The surface this nanobody covered on its target, a bacterial CinA C-terminal domain-containing protein, was a stretch of β-strand flanked by helices and loops. It was a mixed patch, with charged side chains lying beside aromatic and aliphatic ones.

Target sequence: MTDEQLGKLSAEIGGLLQRQHASVTTAESCTGGGIAQALTAIPGSSAWFGYGFVTYSNEAKKKLVGVRQATLDAHGAVSEAVVLEMAEGALKVSGANYAISVSGIAGPDGGTPQKPVGTVWFGFASGTGRSEAWRQQFAGDRQQVRRLATAWALETLRKQFLENKLDTV

Starting nanobody (VHH): EVQLLESGGGEVQPGGSLRLSCAASGFTLSEYSMSWYRQAPGKQREWVSHIATYGRTTYAESVKGRFTISRDNAKNTLYLQMSSLRAEDTAVYYCARSSTGTGGGFPVWGQGTLVTVKP

Predicted structure:
């Protein structure tokens, strides 16, 4: 996804959020704030984006968005359980209508056979009580993994949460 | 191929109960997080419940205390136990595989099963 394509996606998200009178927050680890940067690149974005958390350490995950130590011990930072707690915590602290969390292994080091480099977990939470997680495996170097994760998170927010269409008929 | 097949829908009186089933094939159900959604006539799809791979369950506020999501890994089947049913629970109910593994991405949906709660 080019920078121009990402800007168009962010504008579409902003329009959908504004039409719903809704806001979004983020809890970002491996993307380092890239999702928040993309969301705020659009003029007027303070109407739908008021909080972004960079939880780049386990201590930050606990302190800023309330991830439990027991969850980190049992599942590790790059896990379904941790991103669910990150997204739910960000939602609670910010009062936003939607939350995106991301935790992953951008590389070049830190992979395991179970969680190889390029493994990224995403959490999504909403004010209706919805809380879901997704896992992706991205190819490329550290910068490419971080860019792909940013784009994937925003596309998924738009398609699965803001547009919310059933494709069964 | 990956498939989800819902069953157990039908007509029920207010206050009644039903158990919905979602038979999974082509994948191991316990390796994925799973959800129930519903769509009432003329309404948008509404999320109902979710079960994480490690067993954590969550529910929409409108169904808390009345609905229970569960799974039977030996039968590769997801369940939604519904009780204290109300007219507003009338909908087509869908199970969905959220995402894990290398393929990730968007949900895989079943065909749905109709639940009608008579007024």
């Amino acid at each position: 996804m080019t920078d121009e394509q990402l800007g168009k996606l962010s504008a579409e998200i902003g329009g959908l959020l504004q039409r719903q009178h809704a806001s979004v927050t983020t809890a970002e680890s491996c993307t380092g704030g890239g999702i928040a940067q993309a969301l705020t690149a659009i003029p007027g974005s303070s109407a739908w984006f008021g909080y972004g958390f960079v939880t780049y350490s386990n201590e930050a995950k606990k302190k800023l968005v309330g991830v439990r130590q027991a969850t980190l011990d049992a599942h590790g930072a790059v896990s379904e359980a941790v991103v669910l707690e990150m997204a739910e915590g960000a939602l609670k602290v910010s009062g936003a209508n939607y939350a995106i969390s991301v935790s992953g292994i951008a590389g070049p080091d830190g992979g395991t056979p179970q969680k190889p480099v390029g493994t990224v977990w995403f959490g999504f939470a909403s004010g209706t009580g919805r809380s879901e997680a997704w896992r992706q495996q991205f190819a490329g170097d550290r910068q490419q993994v971080r860019r792909l994760a940013t784009a994937w998170a925003l596309e998924t927010l738009r398609k699965q949460f803001l547009e919310n269409k059933l494709d069964t008929v | 191929e990956v498939q989800l097949l819902e069953s157990g829908g039908g007509e029920v009186q207010p206050g009644g109960s039903l158990r919905l089933s979602c038979a999974a094939s082509g994948f191991t159900l316990s390796e994925y997080s799973m959800s129930w959604y519903r769509q009432a006539p003329g309404k948008q799809r509404e999320w109902v419940s979710h079960i994480a791979t490690y067993g954590r369950t969550t529910y929409a506020e409108s169904v808390k205390g009345r609905f229970t999501i569960s799974r039977d890994n030996a039968k590769n089947t997801l369940y939604l136990q519904m009780s204290s049913l109300r007219a507003e629970d009338t909908a087509v109910y869908y199970c969905a595989r959220s995402s894990t593994g290398t393929g990730g991405g968007f949900p895989v949906w079943g065909q749905g099963t109709l639940v009608t709660v008579k007024p």

Numbering is sequential along each chain and follows no antibody scheme. All the structures and binding outcomes here were computed, and none was measured.

In the starting model, the binder's CDR2 met the target's helical residues from His75 to Glu88. The binder's Ser35, Tyr37 and His50 gathered around target Glu132 on the strand, while CDR3 reached target Trp134 and Lys159. Each mutant was made from the current lead, the best design up to that point, and compared with it.

## T53Y

The predicted effect of T53Y, in CDR2, was strongly unfavorable for binding. Thr53 had rested against target Glu80 and hydrogen-bonded to it through both backbone and side chain. With tyrosine, the binder could not be placed reliably, so there were no new contacts to interpret. The site probably depended on threonine's particular shape, and the starting design remained the current lead.

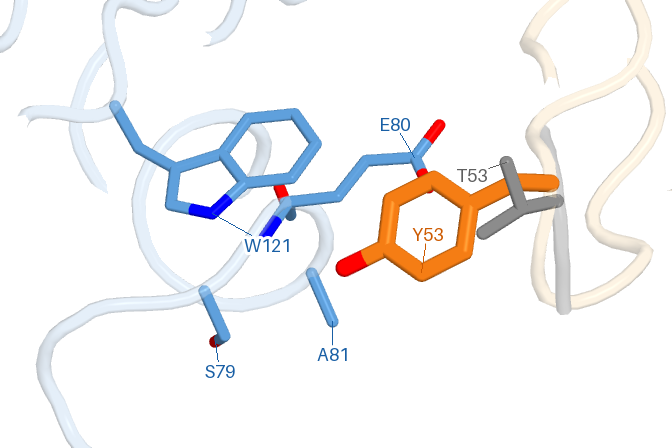
T53Y overlaid on the earlier pose, with the old side chain gray, the new one orange, and target Ser79, Glu80, Ala81 and Trp121 blue. Throughout, dashed lines are the polar contacts of just the one model drawn; a bond that most other predictions lack is treated as absent in the text.

## S99V

For S99V, in CDR3, the prediction was weaker binding than the current lead. Ser99 had only grazed target Trp121 and the stretch from Ala133 to Gln136. Valine settled against target Trp134, but the backbone of binder Gly105 lost its hydrogen bond to that residue. The added nonpolar contact apparently did not repay the loss, and serine stayed.

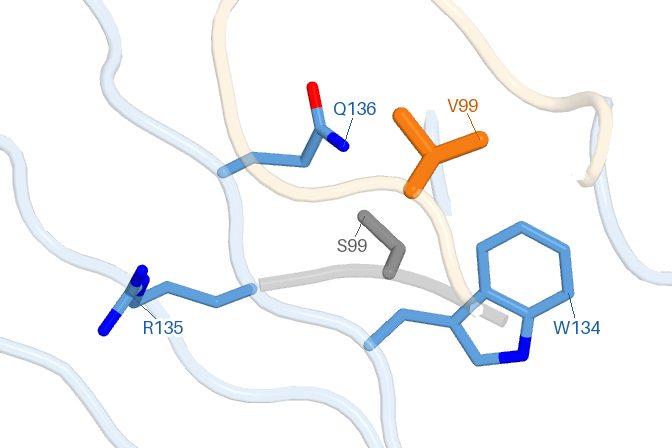
S99V beside target Trp134, Arg135 and Gln136.

## S99R

The modeled complex suggested that S99R loosened binding. Arginine, for all its length, made only glancing contact with target Trp134, and the hydrogen bond from binder Gly105 disappeared again. Since a nonpolar and a charged replacement had the same consequence, serine's small size may have been what let the loop lie properly against the strand.

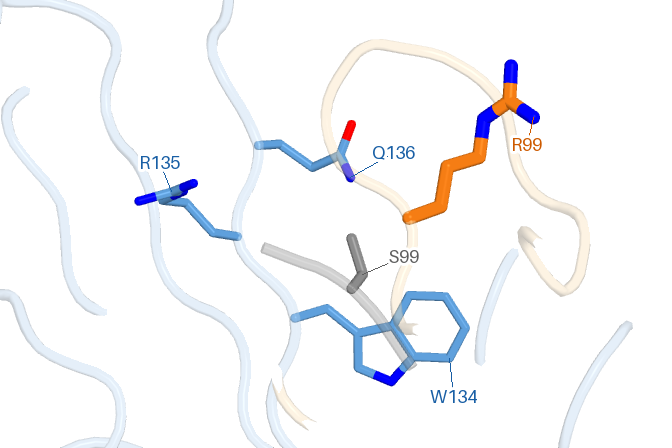
S99R with target Trp134, Arg135 and Gln136.

## T53W

T53W had a strongly unfavorable effect on predicted binding. As with tyrosine, threonine's close fit to target Glu80 gave way to a complex with no dependable arrangement. An indole is far larger than threonine's side chain and has no hydroxyl, so it was unlikely to reproduce that fit.

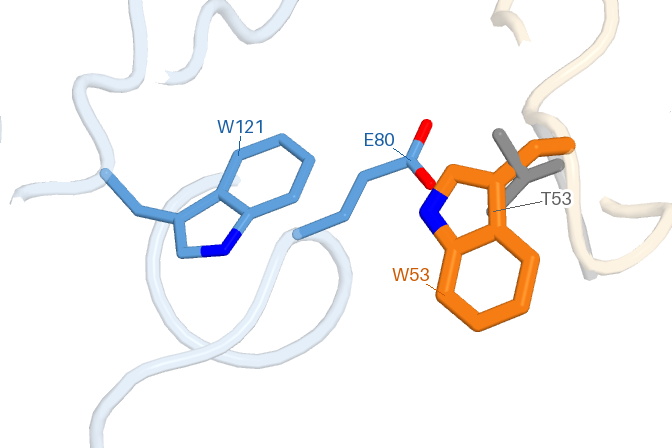
T53W overlaid on the earlier pose, with target Glu80 and Trp121.

## R56F

With R56F, in CDR2, computed binding fell far below that of the current lead. Arg56 had formed a salt bridge with Glu88 on a target helix. Phenylalanine has no charge to offer a carboxylate, and the mutant found no trustworthy placement. The charge pair likely helped anchor CDR2, and arginine was retained.

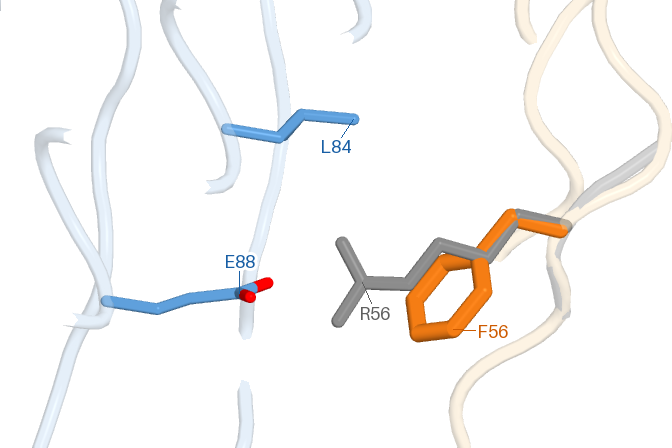
R56F overlaid on the earlier pose, with target Leu84 and Glu88.

## S33A

The model suggested that S33A, in CDR1, left binding about the same. Ser33 had brushed target Glu80 and Ala133, and alanine kept a faint contact with Glu80. The hydroxyl seemed to contribute little, but removing it brought no advantage, so the swap was not carried forward.

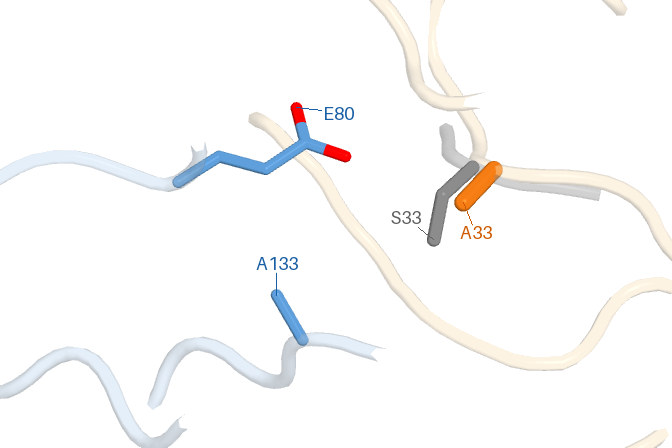
S33A near target Glu80 and Ala133.

## G101E

The computed effect of G101E on binding was unfavorable. Gly101, in CDR3, had made no persistent contact with the target, and glutamate only just reached target Gln136. The contacts did not explain the decline, although the loop may have needed glycine's backbone freedom. The starting design was still the current lead.

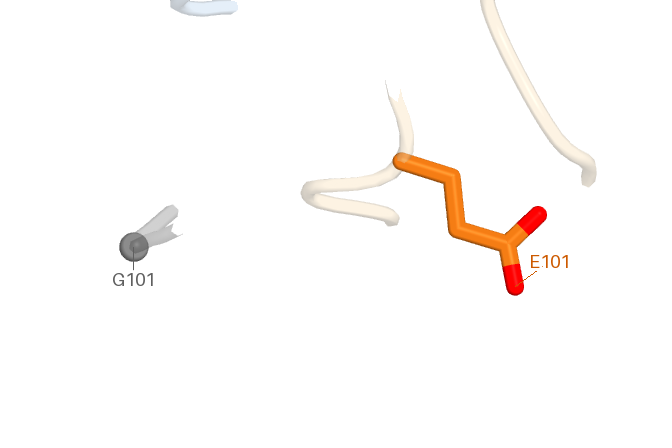
G101E, with no target residue near enough to be drawn.

## F106Y

For F106Y, in CDR3, the prediction was stronger binding than the current lead. Phe106 had leaned on target Lys159. Tyrosine lay instead against target Glu132 and Trp134, and hydrogen-bonded to Glu132. The added hydroxyl plausibly gave the ring a polar partner on the strand while preserving its broad packing surface. This mutant became the current lead.

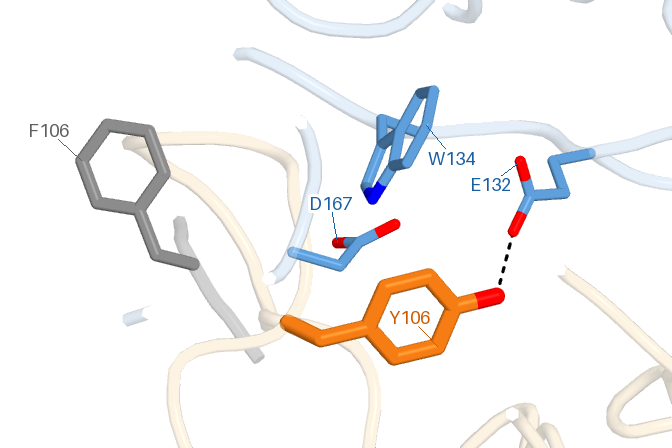
F106Y, the old binder overlaid on the new pose, with target Glu132, Trp134 and Asp167.

## Y106G

The modeled complex indicated that Y106G loosened binding. Removing the side chain took away the hydrogen bond to target Glu132 and the ring's contact with Glu132 and Trp134, leaving glycine in marginal contact with target Gln160. Any flexibility gained evidently did not compensate, and Tyr106 stayed.

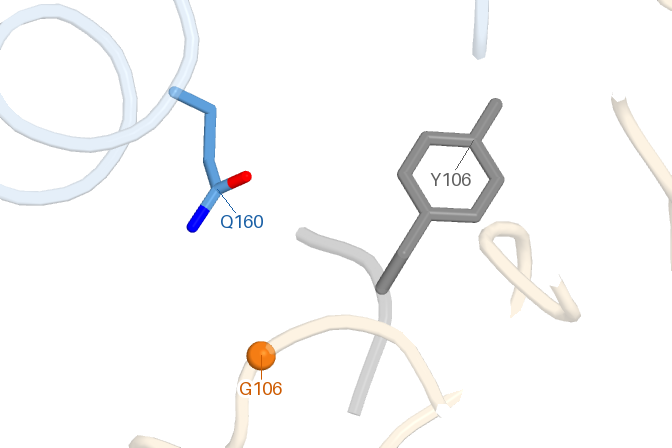
Y106G, the old binder overlaid on the new pose, with target Gln160.

## G105K

G105K, in CDR3, was predicted to be unfavorable for binding. The Gly105 backbone had hydrogen-bonded to target Trp134, whereas lysine found no lasting partner. The change spread along the loop. Binder Tyr106 left target Glu132 to hydrogen-bond with target Lys159, binder Gly101 lost a backbone hydrogen bond to target Gln136, and binder Thr102 came against target Gln137. Glycine probably permitted a loop shape that lysine could not hold, and the swap was dropped.

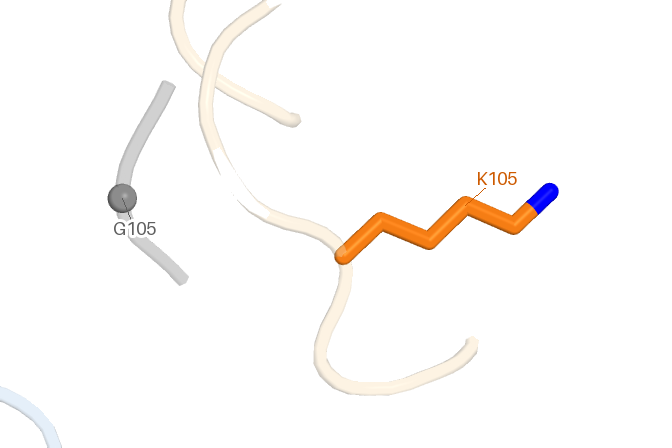
G105K, with no target residue close enough to appear.

## Y54E

With Y54E, in CDR2, predicted binding was much weaker than that of the current lead. Tyr54 had nestled among target His75, Glu80, Ala81 and Leu84. The glutamate mutant gave no reliable binding geometry. Likely reasons were the loss of a ring spanning that helical patch and the arrival of a negative charge near target Glu80, though this swap could not separate the two.

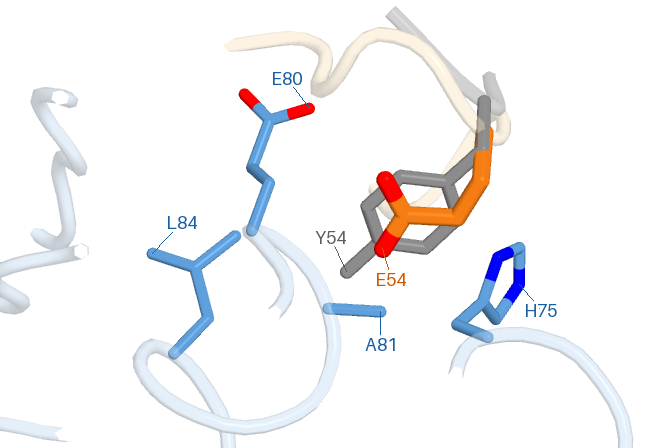
Y54E among target His75, Glu80, Ala81 and Leu84.

## T58N

The modeled complex suggested that T58N, in CDR2, tightened binding. Thr58 had sat against target Ser131, while asparagine hydrogen-bonded to the backbone of target Gly129, at the start of the strand. Its amide extends farther than threonine's hydroxyl, which may have brought that backbone within reach. The mutant became the current lead, carrying F106Y/T58N.

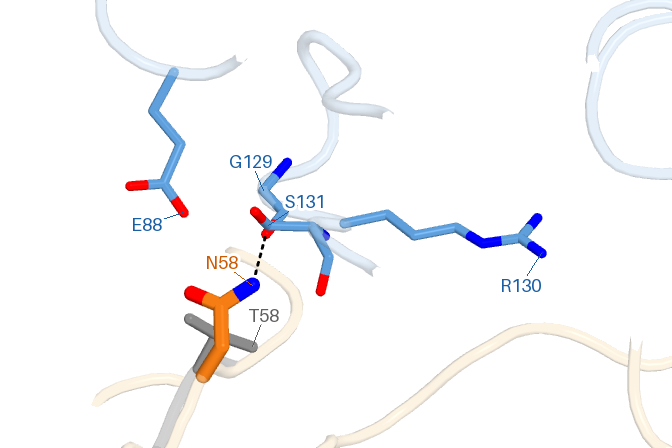
T58N with target Glu88, Gly129, Arg130 and Ser131.

## S98R

The predicted effect of S98R, in CDR3, was unfavorable for binding. Ser98 had lightly touched target Trp134. Arginine made a salt bridge with target Glu132, but also came close to the positive charge of target Arg130. Binder Tyr106 lost its hydrogen bond to Glu132, binder Gly105 lost its bond to Trp134, and a backbone-to-backbone bond between binder Glu61 and target Thr128 went too. Repulsion and competition for an already engaged glutamate probably outweighed the salt bridge, so serine stayed.

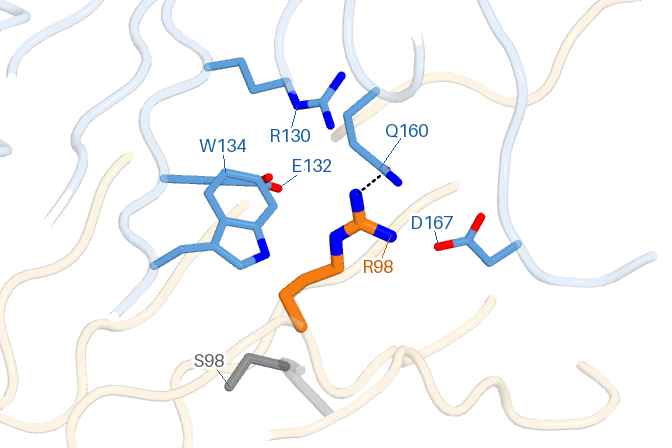
S98R with target Arg130, Glu132, Trp134, Gln160 and Asp167.

## S99W

For S99W, computed binding was far weaker than that of the current lead. Tryptophan pressed against target Trp134, which serine had merely skimmed. The binder's Gly105 again lost its hydrogen bond, and its Tyr106 lost both the hydrogen bond and the packing with target Glu132. As with valine and arginine, extra bulk here seemed to pry CDR3 away from more useful contacts.

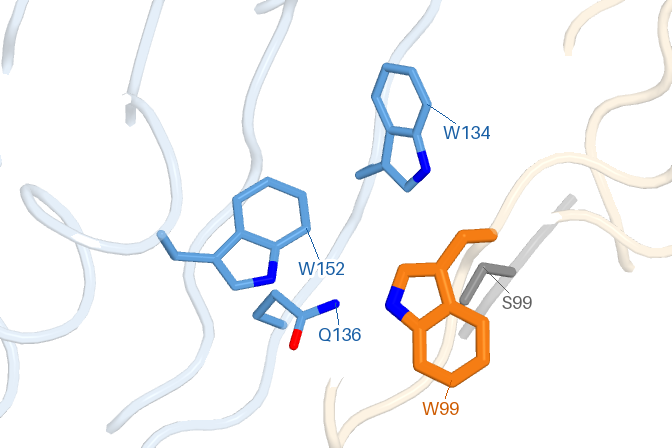
S99W beside target Trp134, Gln136 and Trp152.

## Y106G in the Asn58 background

The model suggested that Y106G also loosened binding when made in the current lead carrying Asn58. Tyrosine's hydrogen bond and packing with target Glu132 gave way to faint contacts with target Trp134 and Gln160. This time the bonds from binder Glu61 to target Thr128 and from binder Gly105 to target Trp134 were lost as well, so the tyrosine may have helped seat the wider interface. It was kept.

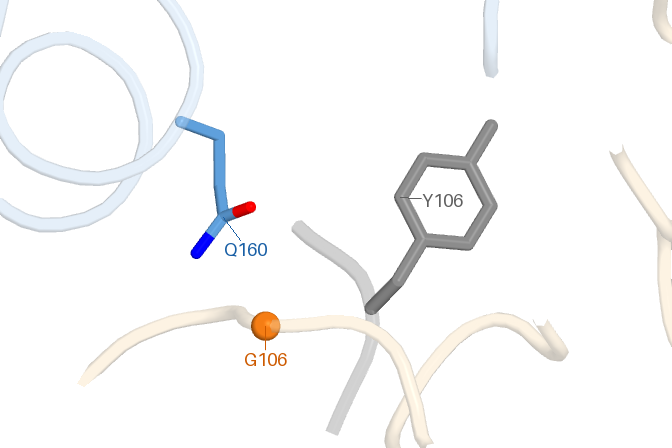
Y106G near target Gln160, with the old binder overlaid on the new pose.

## T53S

T53S was strongly unfavorable for predicted binding. Serine preserved the backbone and side-chain hydrogen bonds to target Glu80 but no longer packed against it, and the binder shifted on the target. Binder Tyr37 lost its packing with target Leu166, while binder Gly105 and Tyr106 lost their hydrogen bonds to the strand. Serine differs from threonine by only a methyl group, which suggested that the branched shape helped set the orientation of the whole nanobody.

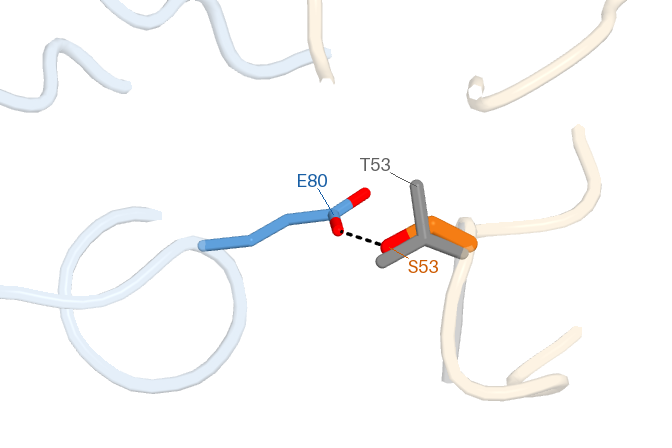
T53S beside target Glu80.

## N58S

With N58S, the prediction was weaker binding than the current lead. Serine still hydrogen-bonded to the target backbone, but at Ser131 instead of Gly129. Both serine and threonine had thus engaged target Ser131 and fared worse than asparagine, consistent with the longer reach to Gly129 being what mattered. Asn58 stayed.

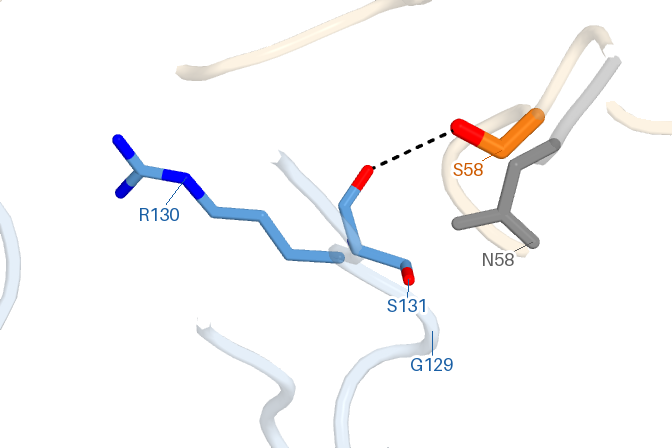
N58S with target Gly129, Arg130 and Ser131.

## The resulting design

The best design overall was F106Y/T58N. It was predicted to bind far better than the starting nanobody, and its interface was modeled with confidence.

Final sequence: EVQLLESGGGEVQPGGSLRLSCAASGFTLSEYSMSWYRQAPGKQREWVSHIATYGRTNYAESVKGRFTISRDNAKNTLYLQMSSLRAEDTAVYYCARSSTGTGGGYPVWGQGTLVTVKP

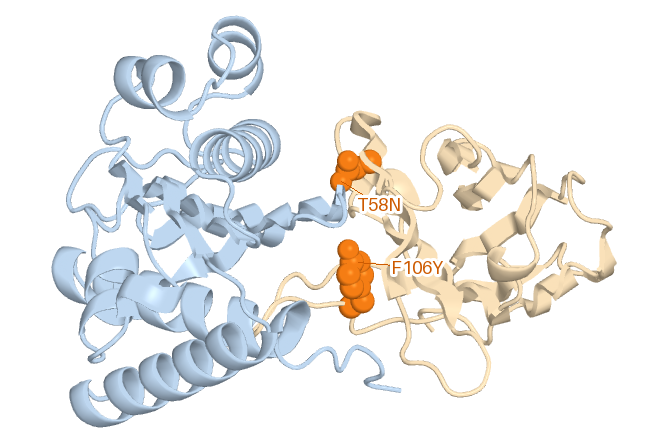
The whole final complex, with the target pale blue, the binder pale orange and the side chains changed by F106Y/T58N as orange spheres.

## What this target wants from a binder

On the target's helical patch, the predictions favored a closely fitted CDR2: threonine at binder position 53 for both hydrogen bonding and packing with target Glu80, a tyrosine ring at 54, and a positive arginine at 56 facing target Glu88.

Along the strand, they favored asparagine at binder position 58, reaching the backbone of target Gly129, and tyrosine at 106, joining binder Tyr37 and His50 around target Glu132. The binder's framework completed the footprint, with Trp47 against target Gly129 and Arg130, Glu61 bonded to target Thr128, and Gln44 bonded to target Asn164, although these positions were never varied.

Elsewhere in CDR3 the predictions favored small residues, serine at 98 and 99 and glycine at 101 and 105, with the Gly105 backbone bonded to target Trp134. They disfavored added bulk at those positions, an aromatic or smaller residue at 53, an acid at 54, and removal of the charge at 56 or the ring at 106. New contacts that came at the expense of CDR3's hydrogen bonds to the strand consistently went with weaker predicted binding.